# Nanobody designs against Microbulbifer PncC

Target, the nicotinamide-nucleotide amidohydrolase PncC from Microbulbifer: MVDHGEITMLAQKLGEELGKRHWFATSAESCTGGAIAAAITTISGASNWFDGSIVSYADRIKHSVLGVDVKDLKQFGAVSEPVARQMACGVLAMMDANLSVAVSGIAGPNGGTEEKPVGTVWIAWAHAEGQEPVQIDARCFHFQGDRATVQAQAVVEAIKGMLAILDDHPV

Starting nanobody (VHH): QVQLQESGGGLVQAGGSLRLSCAASGSISSFNRVGWYRQAPGKQRELVAVIIRRRISYADSVKGRFTISRDNAKNTVYLQMDSLRPEDTAVYYCNAQSFGPGAEDYWGQGTQVTVSS

Predicted complex (target, then binder):
């Protein structure tokens, strides 16, 4: 079970590390429904490193707002590496941020398949400084538990991945 | 309506270079996203390179070898492809997209790139 105190501690650390670098972070959220943004905005002073997020729940919004390719959505589905990578890159560009995370997955209790069972969540992170090309990484997770537990685990891993990127970019 | 036309494809030996051009029939300065995709026979289409606003991104398989650019004055998007490999063989498609409700999404017809070993 994910500890809500853990999420708050991770968000506090995220804000500290972003502040040191004068970086802004953002998120593109599907299955988490805005829970990453909610975690971030519990932190006093978050406006110094966070401007907003996109909840791209429907495929149409992934395409029209984040620029995810319609053919990729049809071929790979929304819960896929190509879609998560495009969501992360799209929201990074749209929010003019330095660091982004995108989450697309099957929180359940329904919607799973044999290939992508309930608990399958793709998370992608994108980062860039100045005019350098965007760097994108993605991972597939297989979380256990009910819908709320899957969503909470996705929030934890999304923030941890952002922190890992910041660790690779010392002040 | 904007029409996109790719050119610059062809046959090239491994290690060689090609420059693809995507000419638009109208202004592309208002398109937030321009990019190149490719599709090899029997493979799914993949994103190769994209400019979203002022950010540029590349597929891992082409980083350091390919360079995307745009020239708004000429309404043209380019893909410079260096150090070509046989696995780069594909039809390359240009794409331009605006964002928001009623977003426009234009695709070219594609240009064949064949890299021989």
């Amino acid at each position: 079970m994910v500890d809500h105190g853990e999420i708050t501690m991770l968000a506090q650390k995220l804000g500290e590390e972003l502040g040191k670098r004068h970086w802004f972070a953002t998120s593109a959220e599907s299955c988490t429904g805005g829970a990453i943004a909610a975690a971030i905005t519990t932190i006093s002073g978050a406006s110094n490193w966070f401007d907003g997020s996109i909840v791209s729940y429907a495929d149409r919004i992934k395409h029209s707002v984040l620029g995810v390719d319609v053919k990729d959505l049809k071929q790979f589905g929304a819960v896929s590496e190509p879609v998560a990578r495009q969501m992360a890159c799209g929201v990074l560009a749209m929010m003019d941020a330095n660091l982004s995370v995108a989450v697309s997955g099957i929180a359940g209790p329904n919607g799973g398949t044999e290939e992508k069972p309930v608990g399958t969540v793709w998370i992608a992170w994108a980062h860039a400084e100045g005019q350098e090309p965007v760097q994108i990484d993605a991972r597939c997770f297989h979380f256990q538990g009910d819908r709320a537990t899957v969503q909470a685990q996705a929030v934890v891993e999304a923030i941890k991945g952002m922190l890992a990127i910041l660790d690779d970019h010392p002040v | 309506q904007v029409q996109l036309q790719e050119s610059g494809g062809g046959l090239v030996q491994a290690g060689g270079s090609l420059r693809l051009s995507c000419a638009a029939s109208g202004s592309i300065s208002s398109f937030n996203r321009v990019g190149w995709y490719r599709q090899a026979p029997g493979k799914q289409r993949e994103l190769v390179a994209v400019i979203i606003r002022r950010r540029i991104s590349y597929a891992d398989s082409v980083k350091g070898r390919f360079t995307i650019s745009r020239d708004n004055a000429k309404n043209t998007v380019y893909l410079q492809m260096d150090s070509l490999r046989p696995e780069d063989t594909a039809v390359y498609y240009c794409n331009a997209q605006s964002f928001g409700p009623g977003a426009e999404d234009y695709w070219g017809q594609g240009t064949q790139v064949t890299v021989s070993s």

Numbering runs sequentially along each chain, without an antibody scheme. The site on PncC includes a helix and loop at H63 to D69, helical residues from K71 to M94, loops around D96 and G130, and a strand at Q135 and I136. The nanobody's CDR3 lies along target H63 to G67, and its CDR2 covers target A93, M94 and V134. Its framework residues R45 and D60 form salt bridges with target D69 and R85.

None of these nanobodies has been made or assayed, so all structures and binding effects are predictions. Each design mutates the best design so far, and only improvements carry forward.

## 1. G100->S

The sequence containing G100->S is predicted to bind more loosely. This CDR3 position makes the same backbone hydrogen bond to target S64 with either residue, and the nanobody's F99 even adds a contact with target V65. The contacts do not explain the loss, though the loop may need glycine's backbone freedom.

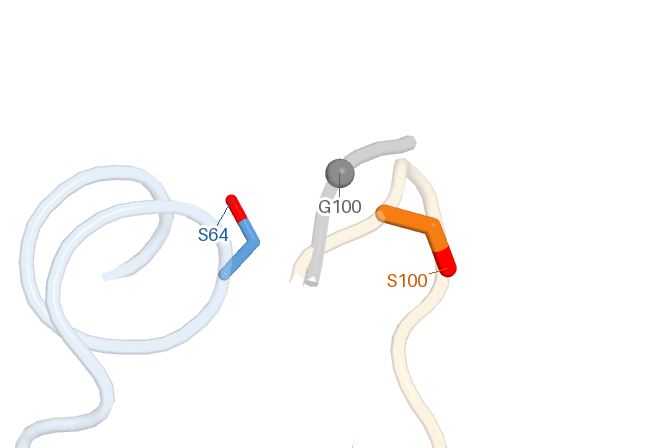
G100->S beside target S64, with the old side chain gray, the new one orange and target residues blue. Here and below, any dashes link polar atoms that lie close in one sampled model; only those that persist from model to model count as bonds in the text.

## 2. R55->Y

R55->Y likely disfavors complex formation, and strongly. In CDR2, arginine lies against target A93, A128 and V134 and hydrogen-bonds to the backbone of target A97 and G130. With tyrosine, the nanobody has no reliable placement. A rigid ring probably cannot reproduce arginine's flexible reach and multiple hydrogen bond donors.

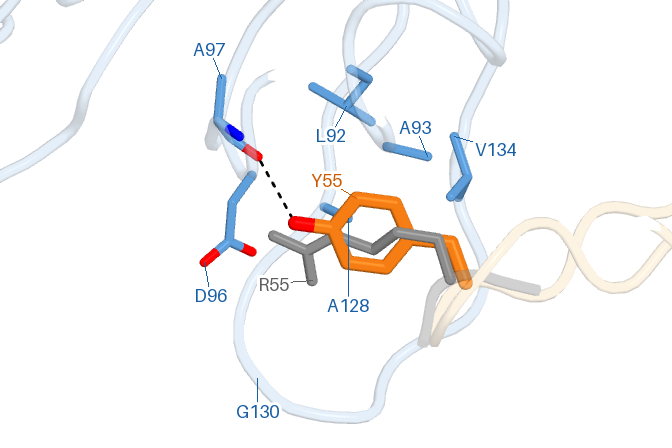
R55->Y among target residues including A93, A97, G130 and V134.

## 3. F99->S

With F99->S, predicted binding gets much worse. The CDR3 phenylalanine rests on target L66, G67 and M94, whereas the serine design settles into no dependable position. A small polar side chain presumably leaves this hydrophobic patch uncovered.

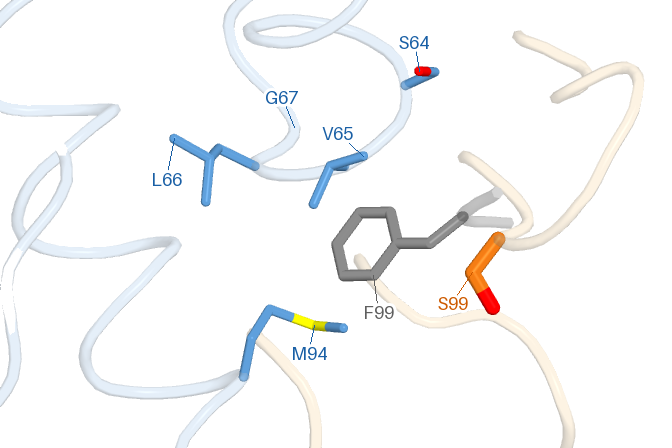
F99->S, laid onto the earlier design's pose, near target L66, G67 and M94.

## 4. R53->Y, Q97->N and D105->S

There is reason to expect that R53->Y, Q97->N and D105->S together make binding far weaker. Before the change, R53 in CDR2 touches target M94. In CDR3, Q97 hydrogen-bonds to the backbone of target H63, and D105 leans on that same histidine. The new complex is too uncertain to read, and no single mutation can be blamed.

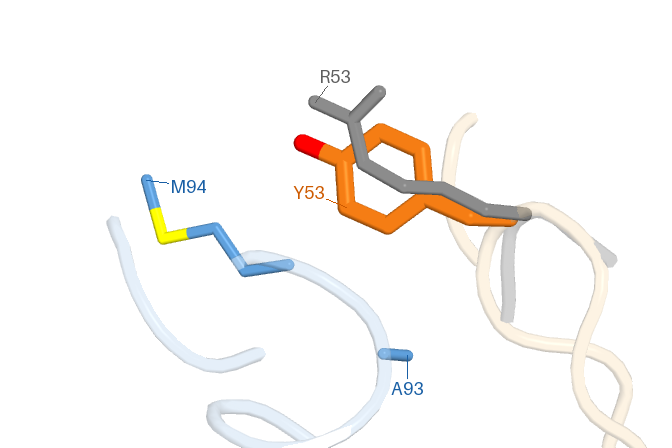
R53->Y beside target A93 and M94.

## 5. Q97->Y

Should Q97->Y be adopted, the target is expected to be held much more weakly. Glutamine reaches the backbone of target H63, but tyrosine yields no trustworthy arrangement of the chains. A bulky ring may fit poorly where a slim, flexible chain lay.

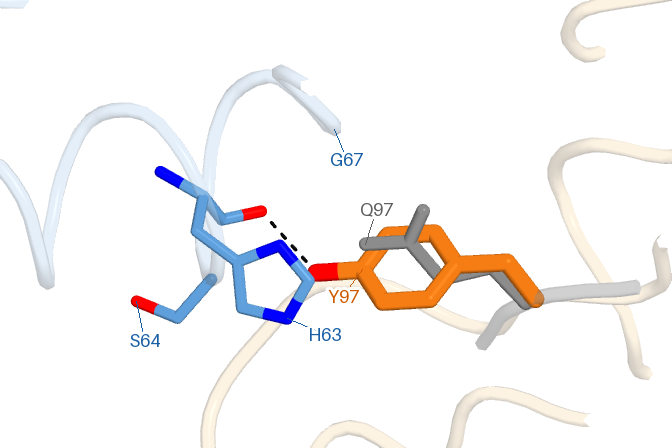
Q97->Y near target H63, S64 and G67.

## 6. R55->G

Next to the best design so far, the R55->G variant is predicted to bind far worse. Glycine removes the side chain that spans target A93, A128 and V134 and reaches the backbone of target A97 and G130, and the docking becomes uncertain. Since both a ring and a bare backbone fare badly, arginine's particular shape and chemistry seem to matter.

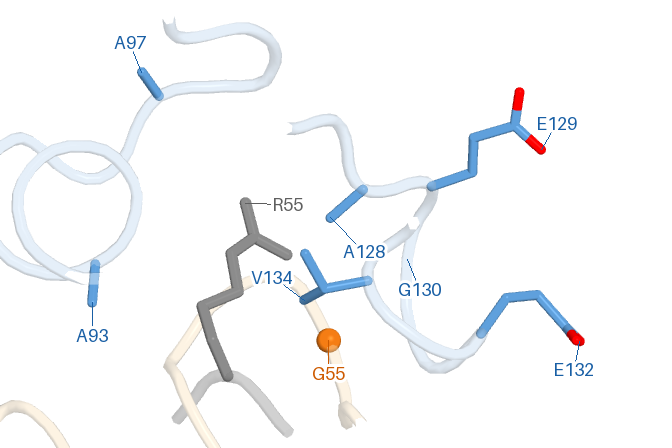
R55->G among target residues including A93, A97, A128, G130 and V134.

## 7. R53->Y, Q97->R and A103->G

The sequence containing R53->Y, Q97->R and A103->G binds much more loosely in the prediction. The original residues meet target M94, H63 and S64, respectively. No credible complex emerges after this combined change to CDR2 and CDR3, so the individual effects cannot be separated.

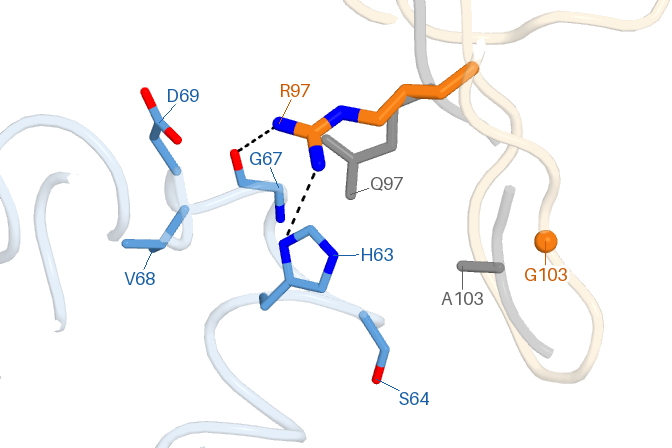
Q97->R and A103->G near target H63, S64, G67 and D69.

## 8. S57->D

S57->D is likely to disfavor complex formation heavily. The CDR2 serine only grazes target C89, V134 and I136, yet aspartate leaves the binding mode unresolved. Burying a negative charge against these nonpolar residues is probably costly.

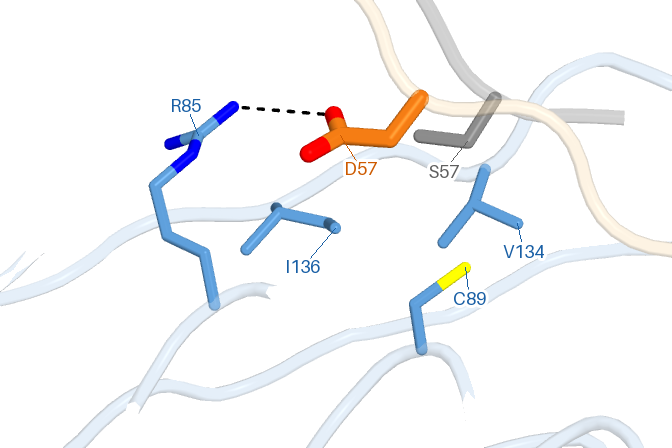
S57->D near target R85, C89, V134 and I136.

## 9. Q97->T

When it comes to Q97->T, computed binding gets much worse. Glutamine's hydrogen bond to the backbone of target H63 gives way to an interface that cannot be modelled reliably. Threonine is short and branched, so together with the tyrosine result this suggests a preference for a long, flexible chain.

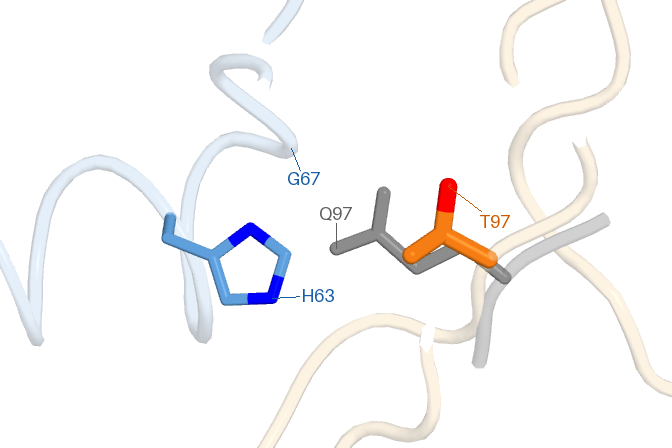
Q97->T beside target H63 and G67.

## 10. S57->M

There is reason to expect that S57->M makes binding stronger, and it carries forward. Where serine made marginal contact, methionine nestles against target R85, Q86, C89 and I136. Its uncharged, pliable chain plausibly suits the surface that aspartate did not.

The rest of the interface shifts too. Nanobody R33 gains a contact with target D69 and a hydrogen bond to Q86, and nanobody Y37 hydrogen-bonds to target D72. Meanwhile, the nanobody's Q44 leaves target Q75 and F76, and its I52 leaves target A93.

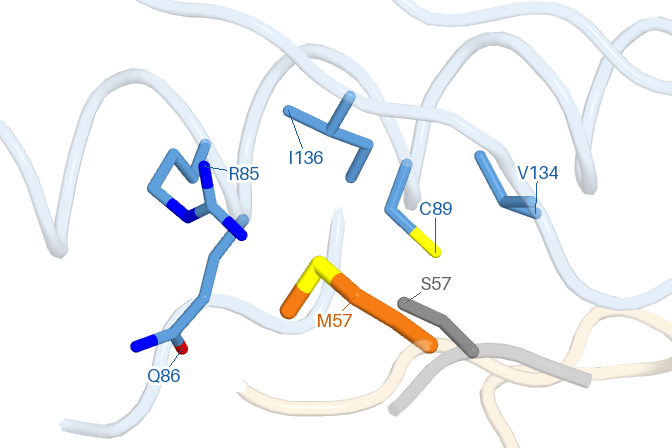
S57->M among target R85, Q86, C89, V134 and I136.

## 11. R33->M

Should R33->M be adopted here, the model has the target held more weakly. The CDR1 arginine touches target D69 and hydrogen-bonds to target Q86 and the G67 backbone, while methionine merely brushes G67. Nanobody Y37 and R45 also lose their polar links to target D72, and nanobody L47 parts from target Q86. Restored contacts from the nanobody's Q44 and I52 apparently do not make up for this lost network.

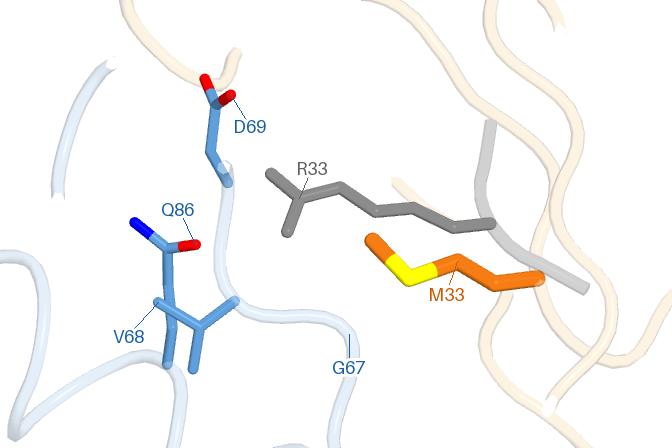
R33->M near target G67, V68, D69 and Q86.

## 12. R33->S

Next to the best design so far, the R33->S variant is expected to bind far worse. Arginine's links to target G67, D69 and Q86 are replaced by no convincing complex. Methionine at least preserved a defined interface, so side-chain length may count alongside hydrogen bonding.

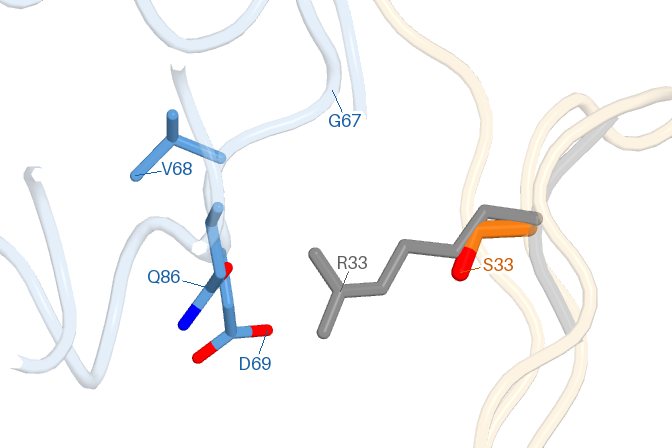
R33->S, laid onto the earlier design's pose, near target G67, D69 and Q86.

## 13. R53->Y

The sequence containing R53->Y is predicted to bind more tightly and becomes the best design so far. Both residues lie on target A93 and M94, but an aromatic face probably suits this nonpolar patch better than a charged chain. The nanobody's Q44 regains target Q75 and F76, and its I52 regains target A93. Nanobody R33 lets go of target D69 and Q86, and nanobody Y37 loses its bond to target D72.

The companion mutations may therefore explain the losses in designs 4 and 7, although those designs also lacked M57.

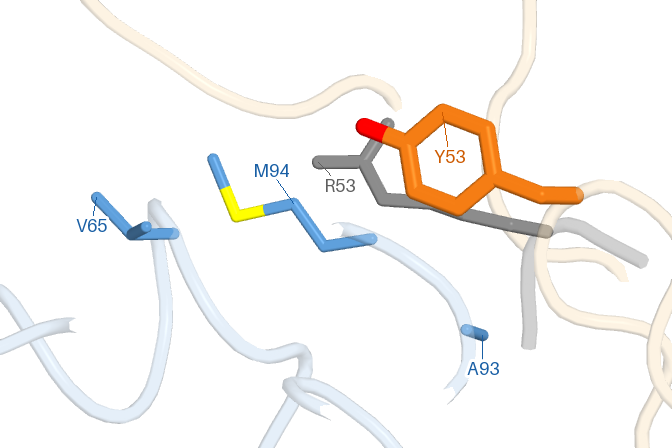
R53->Y beside target V65, A93 and M94.

## 14. Q97->R

Q97->R likely disfavors complex formation by a wide margin. Arginine trades glutamine's hydrogen bond to the target H63 backbone for one to G67, plus a salt bridge with target D69. Nanobody Q44 and R55 gain polar links to target Q75 and D96, but framework Y37, Q44 and R45 lose packing against target D69, F76 and K71, respectively.

The contacts alone do not explain so large a drop. One possibility is crowding and repulsion with nanobody R33, which also reaches toward target G67.

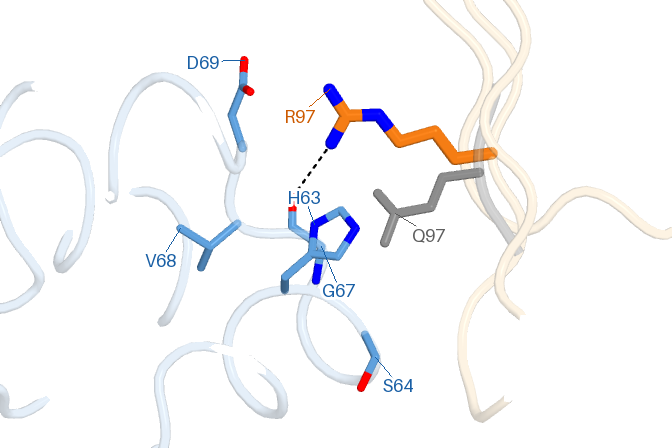
Q97->R near target H63, G67 and D69.

## 15. R33->M

With R33->M on the Y53 background, predicted binding gets better, and the mutation is kept. Arginine's hydrogen bond to the target G67 backbone becomes a faint methionine contact. Nanobody Q97 also loses its bond to target H63, and nanobody F99 separates from target L66.

These losses do not account for the gain. Unlike in design 11, however, arginine has already given up target D69 and Q86, so removing its charge may now bring more benefit than cost.

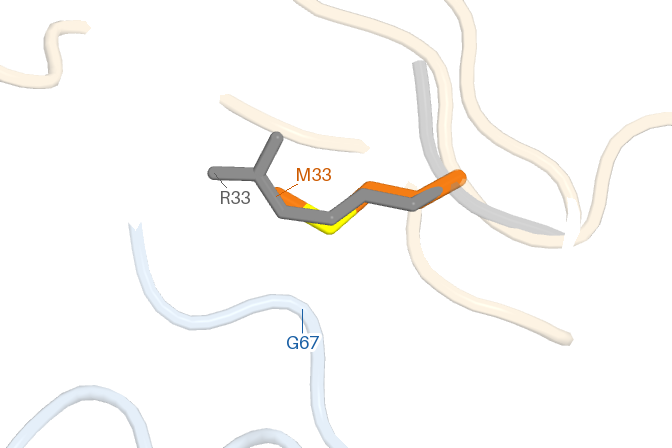
R33->M beside target G67.

## 16. M57->S, Q97->R and S98->T

There is reason to expect that M57->S, Q97->R and S98->T together make binding stronger, and all three are kept. Position 57 returns from snug contact with target C89 and I136 to a light touch. In CDR3, S98 skimmed target S64, while T98 has no lasting contact. Q97 only grazed target H63 and G67, whereas R97 hydrogen-bonds to the G67 backbone and forms a salt bridge with target D69. Nanobody Q44 adds a hydrogen bond to target Q75, and nanobody R54 adds packing with target D96 and a bond to the G130 backbone.

R97 may be tolerated now because the nanobody's R33 is gone, but no mutation can be credited separately.

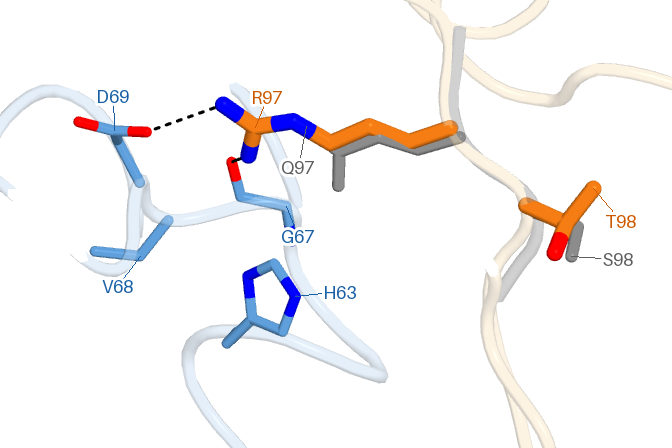
Q97->R and S98->T near target H63, G67, V68 and D69.

## The best design overall

Design 16 has this sequence: QVQLQESGGGLVQAGGSLRLSCAASGSISSFNMVGWYRQAPGKQRELVAVIIYRRISYADSVKGRFTISRDNAKNTVYLQMDSLRPEDTAVYYCNARTFGPGAEDYWGQGTQVTVSS

It differs from the start by R33->M, R53->Y, Q97->R and S98->T. It is predicted to bind far better, with a confidently modelled interface.

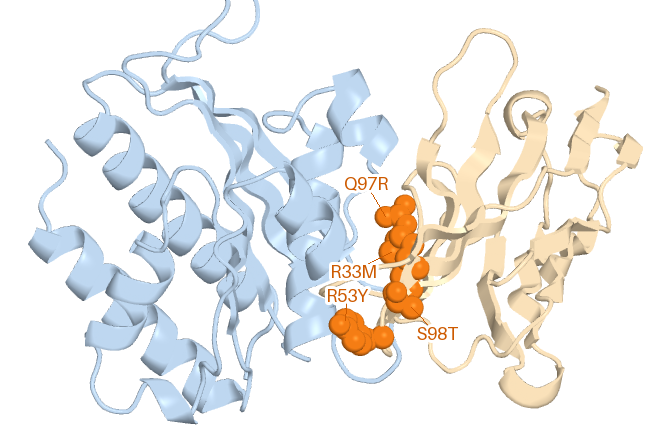
The whole final complex, with the target pale blue, the nanobody pale orange and side chains that differ from the start as orange spheres.

## What this target wants from a binder

In CDR2, the predictions favor arginine at 55, reaching the backbone of target A97 and G130, and an aromatic residue at 53 over target A93 and M94. Nanobody R54 and R55 both pair with target D96. Position 57 accepts serine or methionine, while aspartate is best avoided.

In CDR3, they favor a large hydrophobic residue at 99 and glycine at 100, beside target S64 to G67. Position 97 appears to need a long, flexible polar chain, since tyrosine and threonine fare badly. Framework R45 and D60 keep their salt bridges with target D69 and R85, though neither was varied.

Near target G67 and D69, the favored designs carry arginine at nanobody position 33 or 97, but never both. Methionine at 33 helps only in some backgrounds, and serine there is disfavored. These two positions are best chosen together, because an added salt bridge does not by itself ensure better predicted binding.